Designing a minibinder against ATP synthase subunit delta

The surface our binder covers is a patch of helices and loops on ATP synthase subunit delta from unclassified Eubacteriales, where hydrophobic side chains lie among polar and charged ones.

The target sequence is: MVGVVHIRYAEALYKVATSNNKIDLIADELNAIKKILDEQKDFMKILCHPKINEESKINMVKNIFDKKISEEIMGIITLVINKNRENILIKIFDEYVSIVKKNKNIVTATITSAIVLQDEHVNKIKDKLKQAVNKEIEIKTIIDKKIIGGLKIQVGNTVFDRTVKAKLENLRKAL

The starting 74-residue binder is: MSEELSKEEFDEAVNQAKEEYRKLAKGKNPKITEEILENAEKAVREIYKQSPEVSKQLISVLPFMLRIALKAMQ

Computed backbone of the complex, before any changes:
Amino acid sequence: MVGVVHIRYAEALYKVATSNNKIDLIADELNAIKKILDEQKDFMKILCHPKINEESKINMVKNIFDKKISEEIMGIITLVINKNRENILIKIFDEYVSIVKKNKNIVTATITSAIVLQDEHVNKIKDKLKQAVNKEIEIKTIIDKKIIGGLKIQVGNTVFDRTVKAKLENLRKAL
Amino acid sequence: MSEELSKEEFDEAVNQAKEEYRKLAKGKNPKITEEILENAEKAVREIYKQSPEVSKQLISVLPFMLRIALKAMQ
């Protein structure tokens, strides 16, 4: 089933990365590759083009990423190109990173605010959350002017809602 | 559609990208600089031969390939 093929590739890459003790290195390299592919979308257009042979696609990838990626990543890209599955390459990278986060006990904390937060405040919140849940924290910020002011922080199923909107709603209920 | 460059337009764009890279690589090892240029040019010209309709995409990608290689020389 096409919808799960990227999971199989990501699991295979994770097993090889585990065996070679390169789990974190490969995650960092995949994030860097993803950034490059997002910056230059014409790379994916060329990779997905049906008239270009596999050797030429692989050679272009080598020219871009030479000495910047592990053999394991080059191997998985080569296999994907040989199977004509270039279109799922980003999905494979995303799934690998997701597997790493699950196994490292990393939790995403979403901070919703009415205004852009200063980095100092975000870092203080991150440190407090890390201490509170005893897990590594990855911060995601969202701007939502409908909350009026204050902060809403969601970590897993736990929500810390210090928004002005929530305070007004609680006051309404108490009256 | 004007997606495809003529061979003459493609050749000029490749040469222009190579000259820009040489300017940015001034002070770097010239042997390594020319090796990077040769490998990148060969890669994009091989793809152009197979599928000229991606010629504009190739010209978009080539300067980016070269800039990545320049960062690796630091």

The binder engages through helix 2, helix 3 and the loop between them. All structures and outcomes here are computed, not measured. Each round alters the incumbent, the best design so far. Residues belong to the binder unless marked as the target's.

Problem 1. In helix 2, I47 rests against target I46, I52, S56 and M60, while Q50 hydrogen-bonds to target S56 and the N53 backbone. What do I47L and Q50N do?

Solution. The modelled interface deteriorates sharply, leaving no reliable pose. Altered branching may spoil the fit, or the shorter amide may miss its partners.

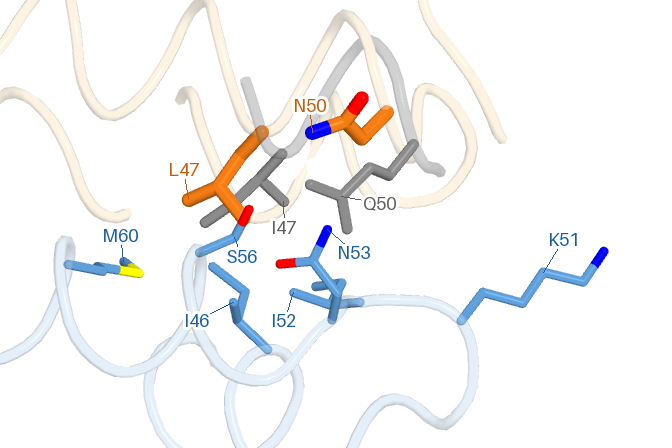
I47L and Q50N near target I46, N53, S56 and M60, with old side chains gray, new ones orange and target residues blue. These views use one predicted model apiece and draw its polar contacts as dashes; the description keeps to bonds found in a majority of the models.

Problem 2. N39 in helix 2 grazes target N63, loop residue V54 meets target H49, and F64 in helix 3 covers target I36 and Q40. How do N39Y, V54T and F64W fare?

Solution. They are predicted to impair binding severely, and the binder's placement becomes uncertain. Tryptophan may be too bulky, or threonine too polar.

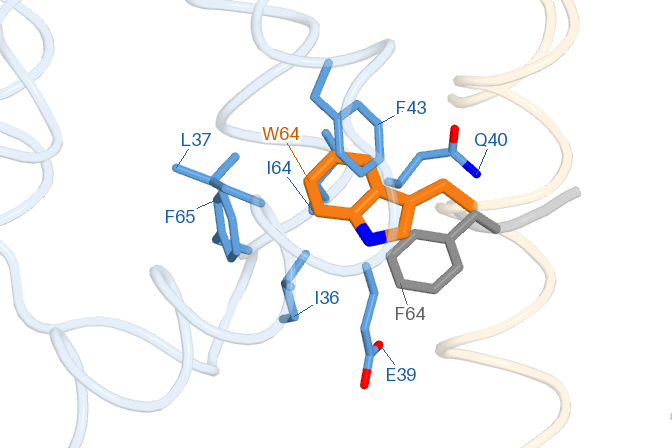
F64W, laid onto the earlier pose, near target I36, Q40 and I64.

Problem 3. V54 touches target H49, and Q57 in helix 3 lies along target D42, K45 and I46. What about V54A with Q57F?

Solution. The modelled interaction gets much weaker, with no trustworthy pose. Alanine perhaps surrenders loop packing while phenylalanine crowds a charged site.

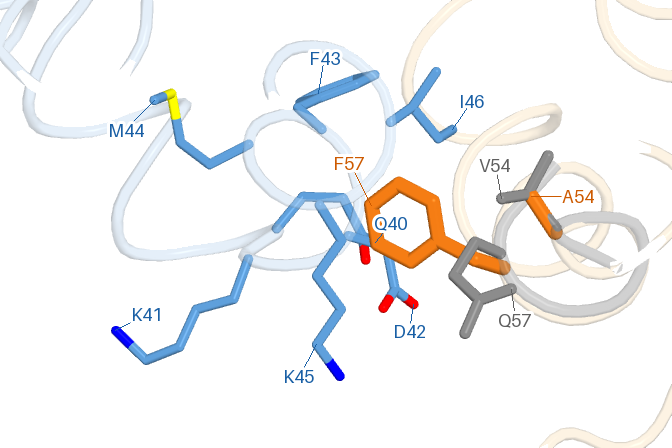
Q57F and V54A, laid onto the earlier pose, with target D42, K45 and I46.

Problem 4. I47 contacts target I46, I52, S56 and M60. In helix 3, S60 hydrogen-bonds to target Q40 and D42, and I68 meets target I36, I64 and K68. What follows from I47L, S60D and I68T?

Solution. The combination is predicted to diminish binding greatly, and no dependable pose emerges. Repulsion between aspartate and target D42 is one plausible cause.

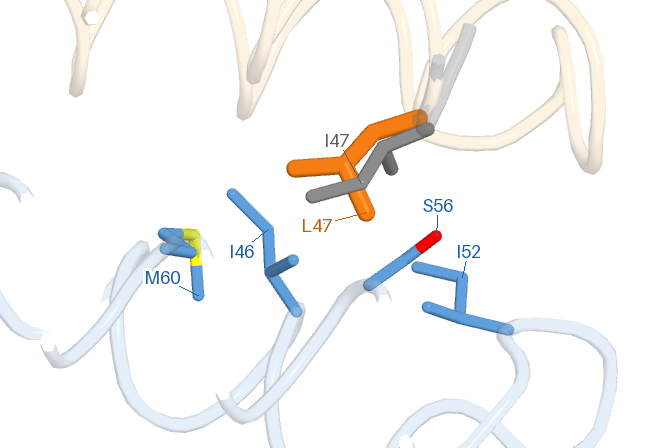
I47L among target I46, I52, S56 and M60.

Problem 5. I68 lies against target I36, I64 and K68, while A72, a turn along, brushes that lysine. What happens with I68M and A72S?

Solution. The modelled interface improves, and this becomes the incumbent. M68 touches target I64 and K68 and makes a backbone hydrogen bond to the lysine, which S72 also bonds. These bonds probably outweigh the contacts that S60 and V61 lose with target Q40.

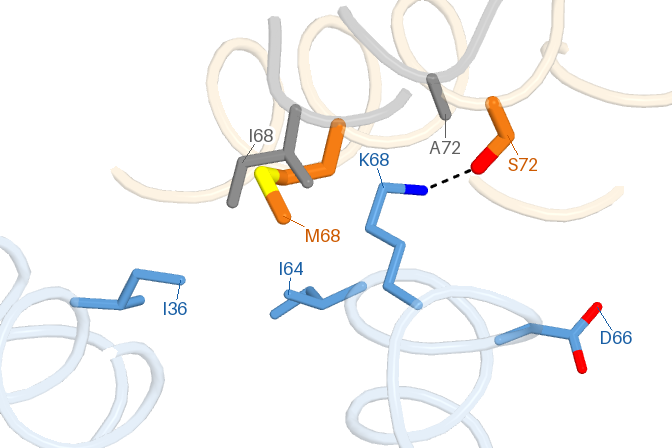
I68M and A72S near target I36, I64 and K68.

Problem 6. E46 in helix 2 skims target S56. In helix 3, F64 covers target I36, Q40 and I64, and M65 meets target N63 and I64. How do E46L, F64Q and M65S fare?

Solution. The modelled interaction gets far weaker, without a credible pose. Two polar replacements probably strip hydrophobic cover from the target's isoleucines.

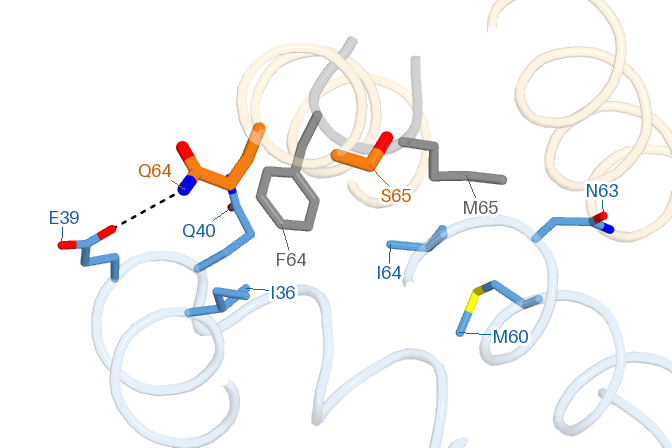
F64Q and M65S near target I36, Q40, N63 and I64.

Problem 7. Along helix 3, F64 contacts target I36, Q40 and I64, A69 grazes target K68, and S72 bonds to that lysine. What do F64D, A69Y and S72N bring?

Solution. They are predicted to impair binding greatly. The pose shifts, and although Y69 reaches target I36, F65 and K68, D64 and N72 make almost no contact. Losing both the ring's packing and the serine's bond likely costs more than tyrosine adds.

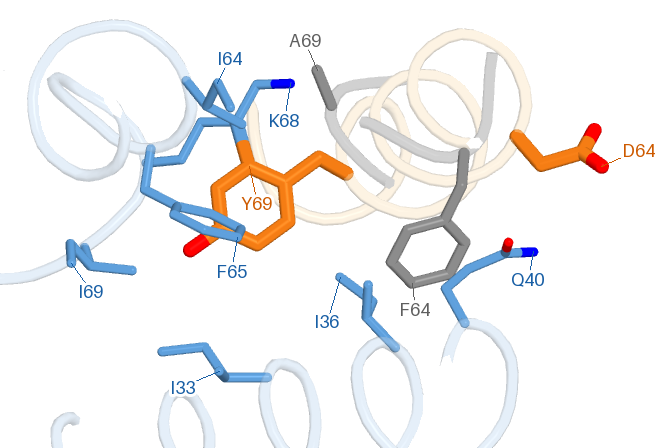
A69Y and F64D near target I36, F65 and K68, with the old binder laid onto the new pose.

Problem 8. E46 skims target S56, L58 in helix 3 rests on target I46, and S60 bonds to target D42. What about E46M, L58Y and S60D?

Solution. The modelled interface deteriorates badly, and the pose is unresolved. Aspartate would again face a like charge, though tyrosine's bulk could also matter.

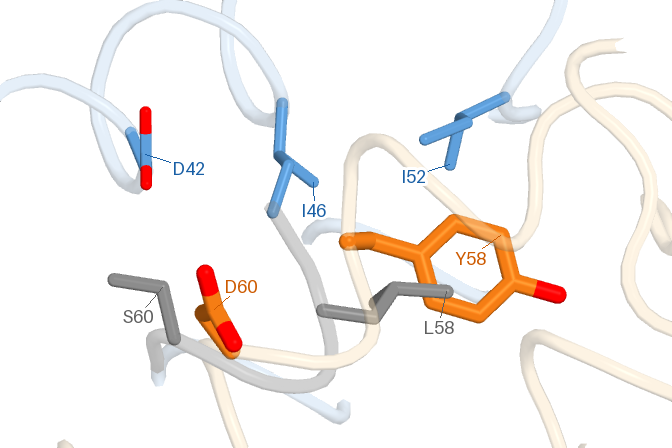
L58Y and S60D near target D42, I46 and I52.

Problem 9. E46 grazes target S56, V54 meets target H49, and Q57 spans target D42, K45 and I46. Where do E46Q, V54I and Q57S lead?

Solution. Predicted binding holds steady, so the incumbent stays. Q46 remains peripheral, I54 adds target K45, and S57 gives up that lysine while hydrogen-bonding to target D42. Gains and losses may cancel.

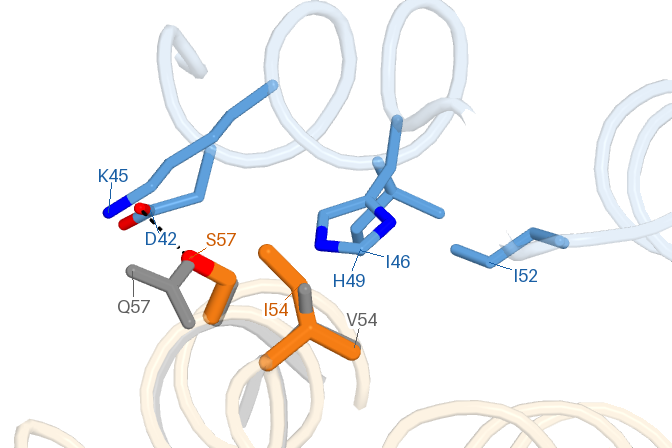
Q57S and V54I near target D42, K45 and H49.

Problem 10. K42 in helix 2 has no lasting partner, and V54 touches target H49. What do K42N and V54L change?

Solution. The modelled interaction is about the same, and neither substitution is kept. L54 adds target I46 and I52, but lost packing, including that of E53 against target H49, may offset this.

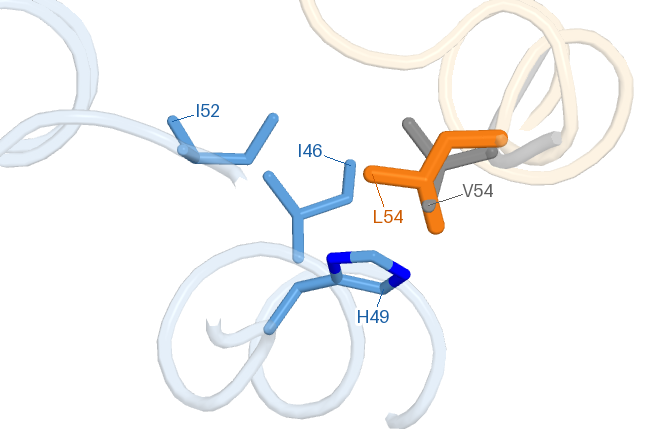
V54L beside target I46, H49 and I52.

Problem 11. Q57 lies along target D42, K45 and I46, and F64 against target I36, Q40 and I64. How do Q57S and F64L fare?

Solution. Predicted binding is essentially unchanged, and the incumbent stands. S57 bonds to target D42, and L64 keeps the ring's partners, suggesting that aromaticity is dispensable.

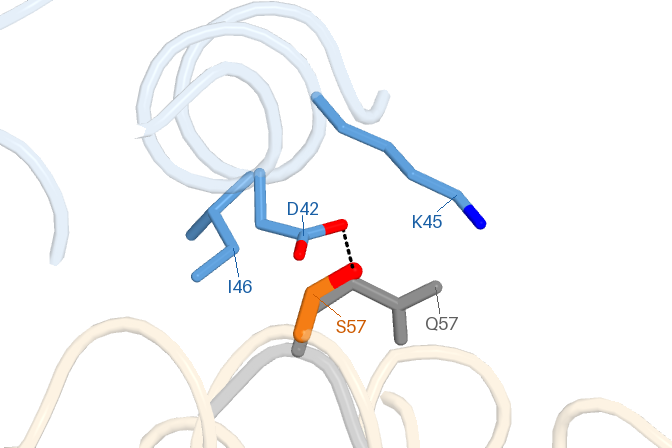
Q57S beside target D42, K45 and I46.

Problem 12. In helix 3, L58 meets target I46, V61 sits against target D42, F43 and I46, and F64 covers target I36, Q40 and I64. What follows from L58A, V61I and F64N?

Solution. The modelled interaction gets much weaker. I61 adds target Q40 and M60, but A58 and N64 scarcely reach the surface. Their lost hydrophobic packing probably dominates.

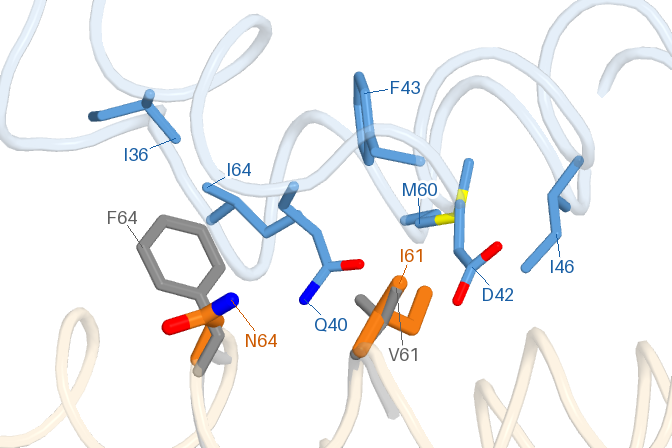
V61I and F64N near target I36, Q40, F43 and M60.

Problem 13. L58 rests on target I46, and S72 bonds to target K68. What happens with L58I and S72Y?

Solution. The pair is predicted to diminish binding. I58 only grazes target I46, and Y72 leans on target K68, which loses its bonds to positions 68 and 72. Either loss could be responsible.

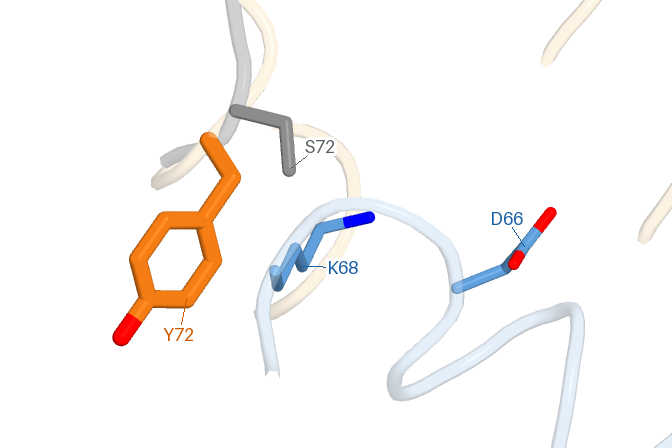
S72Y near target D66 and K68.

Problem 14. Q57 spans target D42, K45 and I46, M65 meets target N63 and I64, and M68 touches target I64 and K68. What about Q57L, M65F and M68Q?

Solution. The modelled interface deteriorates greatly. L57 keeps the same partners, F65 trades target N63 for M60, and Q68 adds a bond to target K68. However, S72 loses its bond, and I47 and L58 leave target I46, perhaps because the ring displaces the helices.

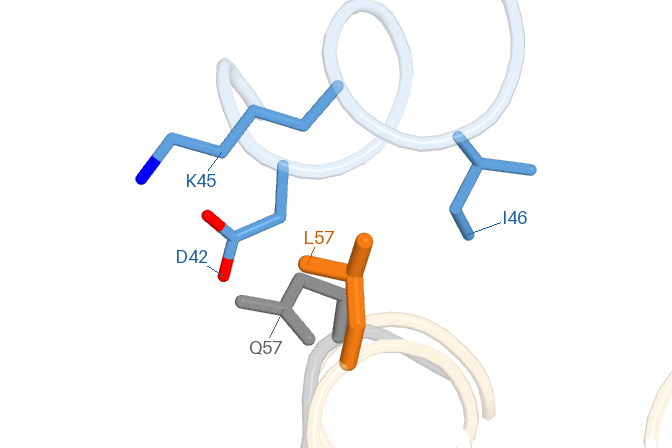
Q57L beside target D42, K45 and I46.

Problem 15. Q50 bonds to target N53 and S56, F64 covers target I36, Q40 and I64, and K71 in helix 3 has no stable contact. What do Q50G, F64D and K71R do?

Solution. They are predicted to impair binding severely, with no reliable placement. Glycine cannot make side-chain bonds, and aspartate probably suits the isoleucines poorly.

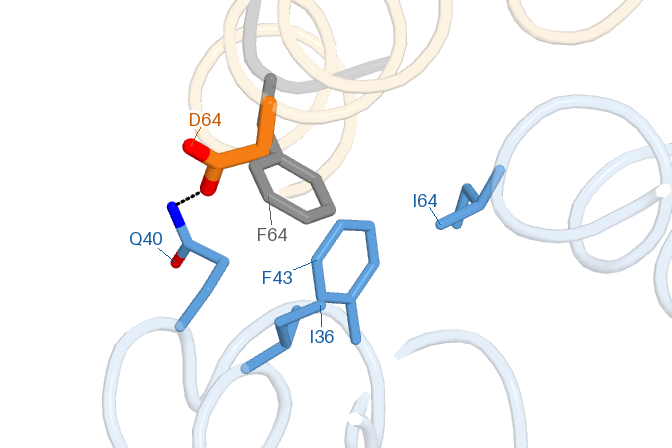
F64D near target I36, Q40, F43 and I64.

Problem 16. A43 in helix 2 brushes target N59 and N63, V54 meets target H49, and Q57 spans target D42, K45 and I46. How do A43V, V54L and Q57S fare?

Solution. They are predicted to boost binding, and all enter the incumbent. V43 settles against target N59 and M60, L54 contacts target K45, I46, H49 and I52, and S57 bonds to target D42. The latter two substitutions appear in neutral rounds, hinting that valine's added packing matters, though no variant isolates it.

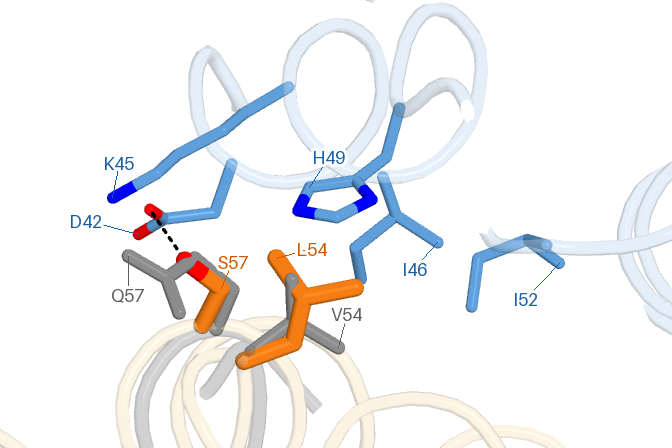
Q57S and V54L near target D42, I46, H49 and I52.

Problem 17. R45 in helix 2 and P63 in helix 3 lack persistent target contacts, while F64 covers target I36, Q40 and I64. Where do R45S, P63K and F64L lead?

Solution. The modelled interaction gets stronger, and all three are kept. L64 retains those partners, V61 and M65 gain target M60, and M68 leaves target I64. S45 and K63 stay clear of the target. Removing proline may let helix 3 settle better, but the contacts cannot establish this.

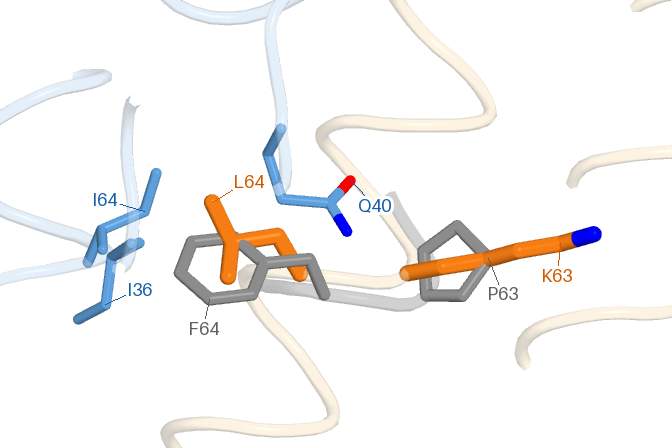
F64L and P63K with target I36, Q40 and I64.

The best design carries A43V, R45S, V54L, Q57S, P63K, F64L, I68M and A72S. Its interface is confidently modelled, and its predicted binding is far better than at the start.

Its sequence is: MSEELSKEEFDEAVNQAKEEYRKLAKGKNPKITEEILENAEKVVSEIYKQSPELSKSLISVLKLMLRMALKSMQ

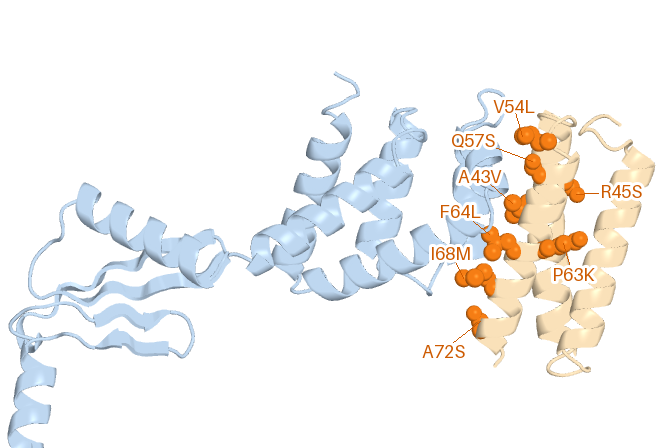
The final complex, with the target pale blue, the binder pale orange and substituted side chains as orange spheres.

What does this target want? The predictions favor aliphatic side chains at binder positions 43, 47, 54, 58 and 61, around target I46, I52 and M60. They favor leucine or phenylalanine at 64 and methionines at 65 and 68, around target I36 and I64. Polar partners complete the interface: Q50 for target N53 and S56, E53 for a salt bridge to target K51, serines at 57 and 60 for target D42, and S72 for target K68.

The predictions disfavor polar residues at 64, aspartate at 60, shorter side chains at 50 and replacing I47 or L58, although each warning rests on substitutions made in combination.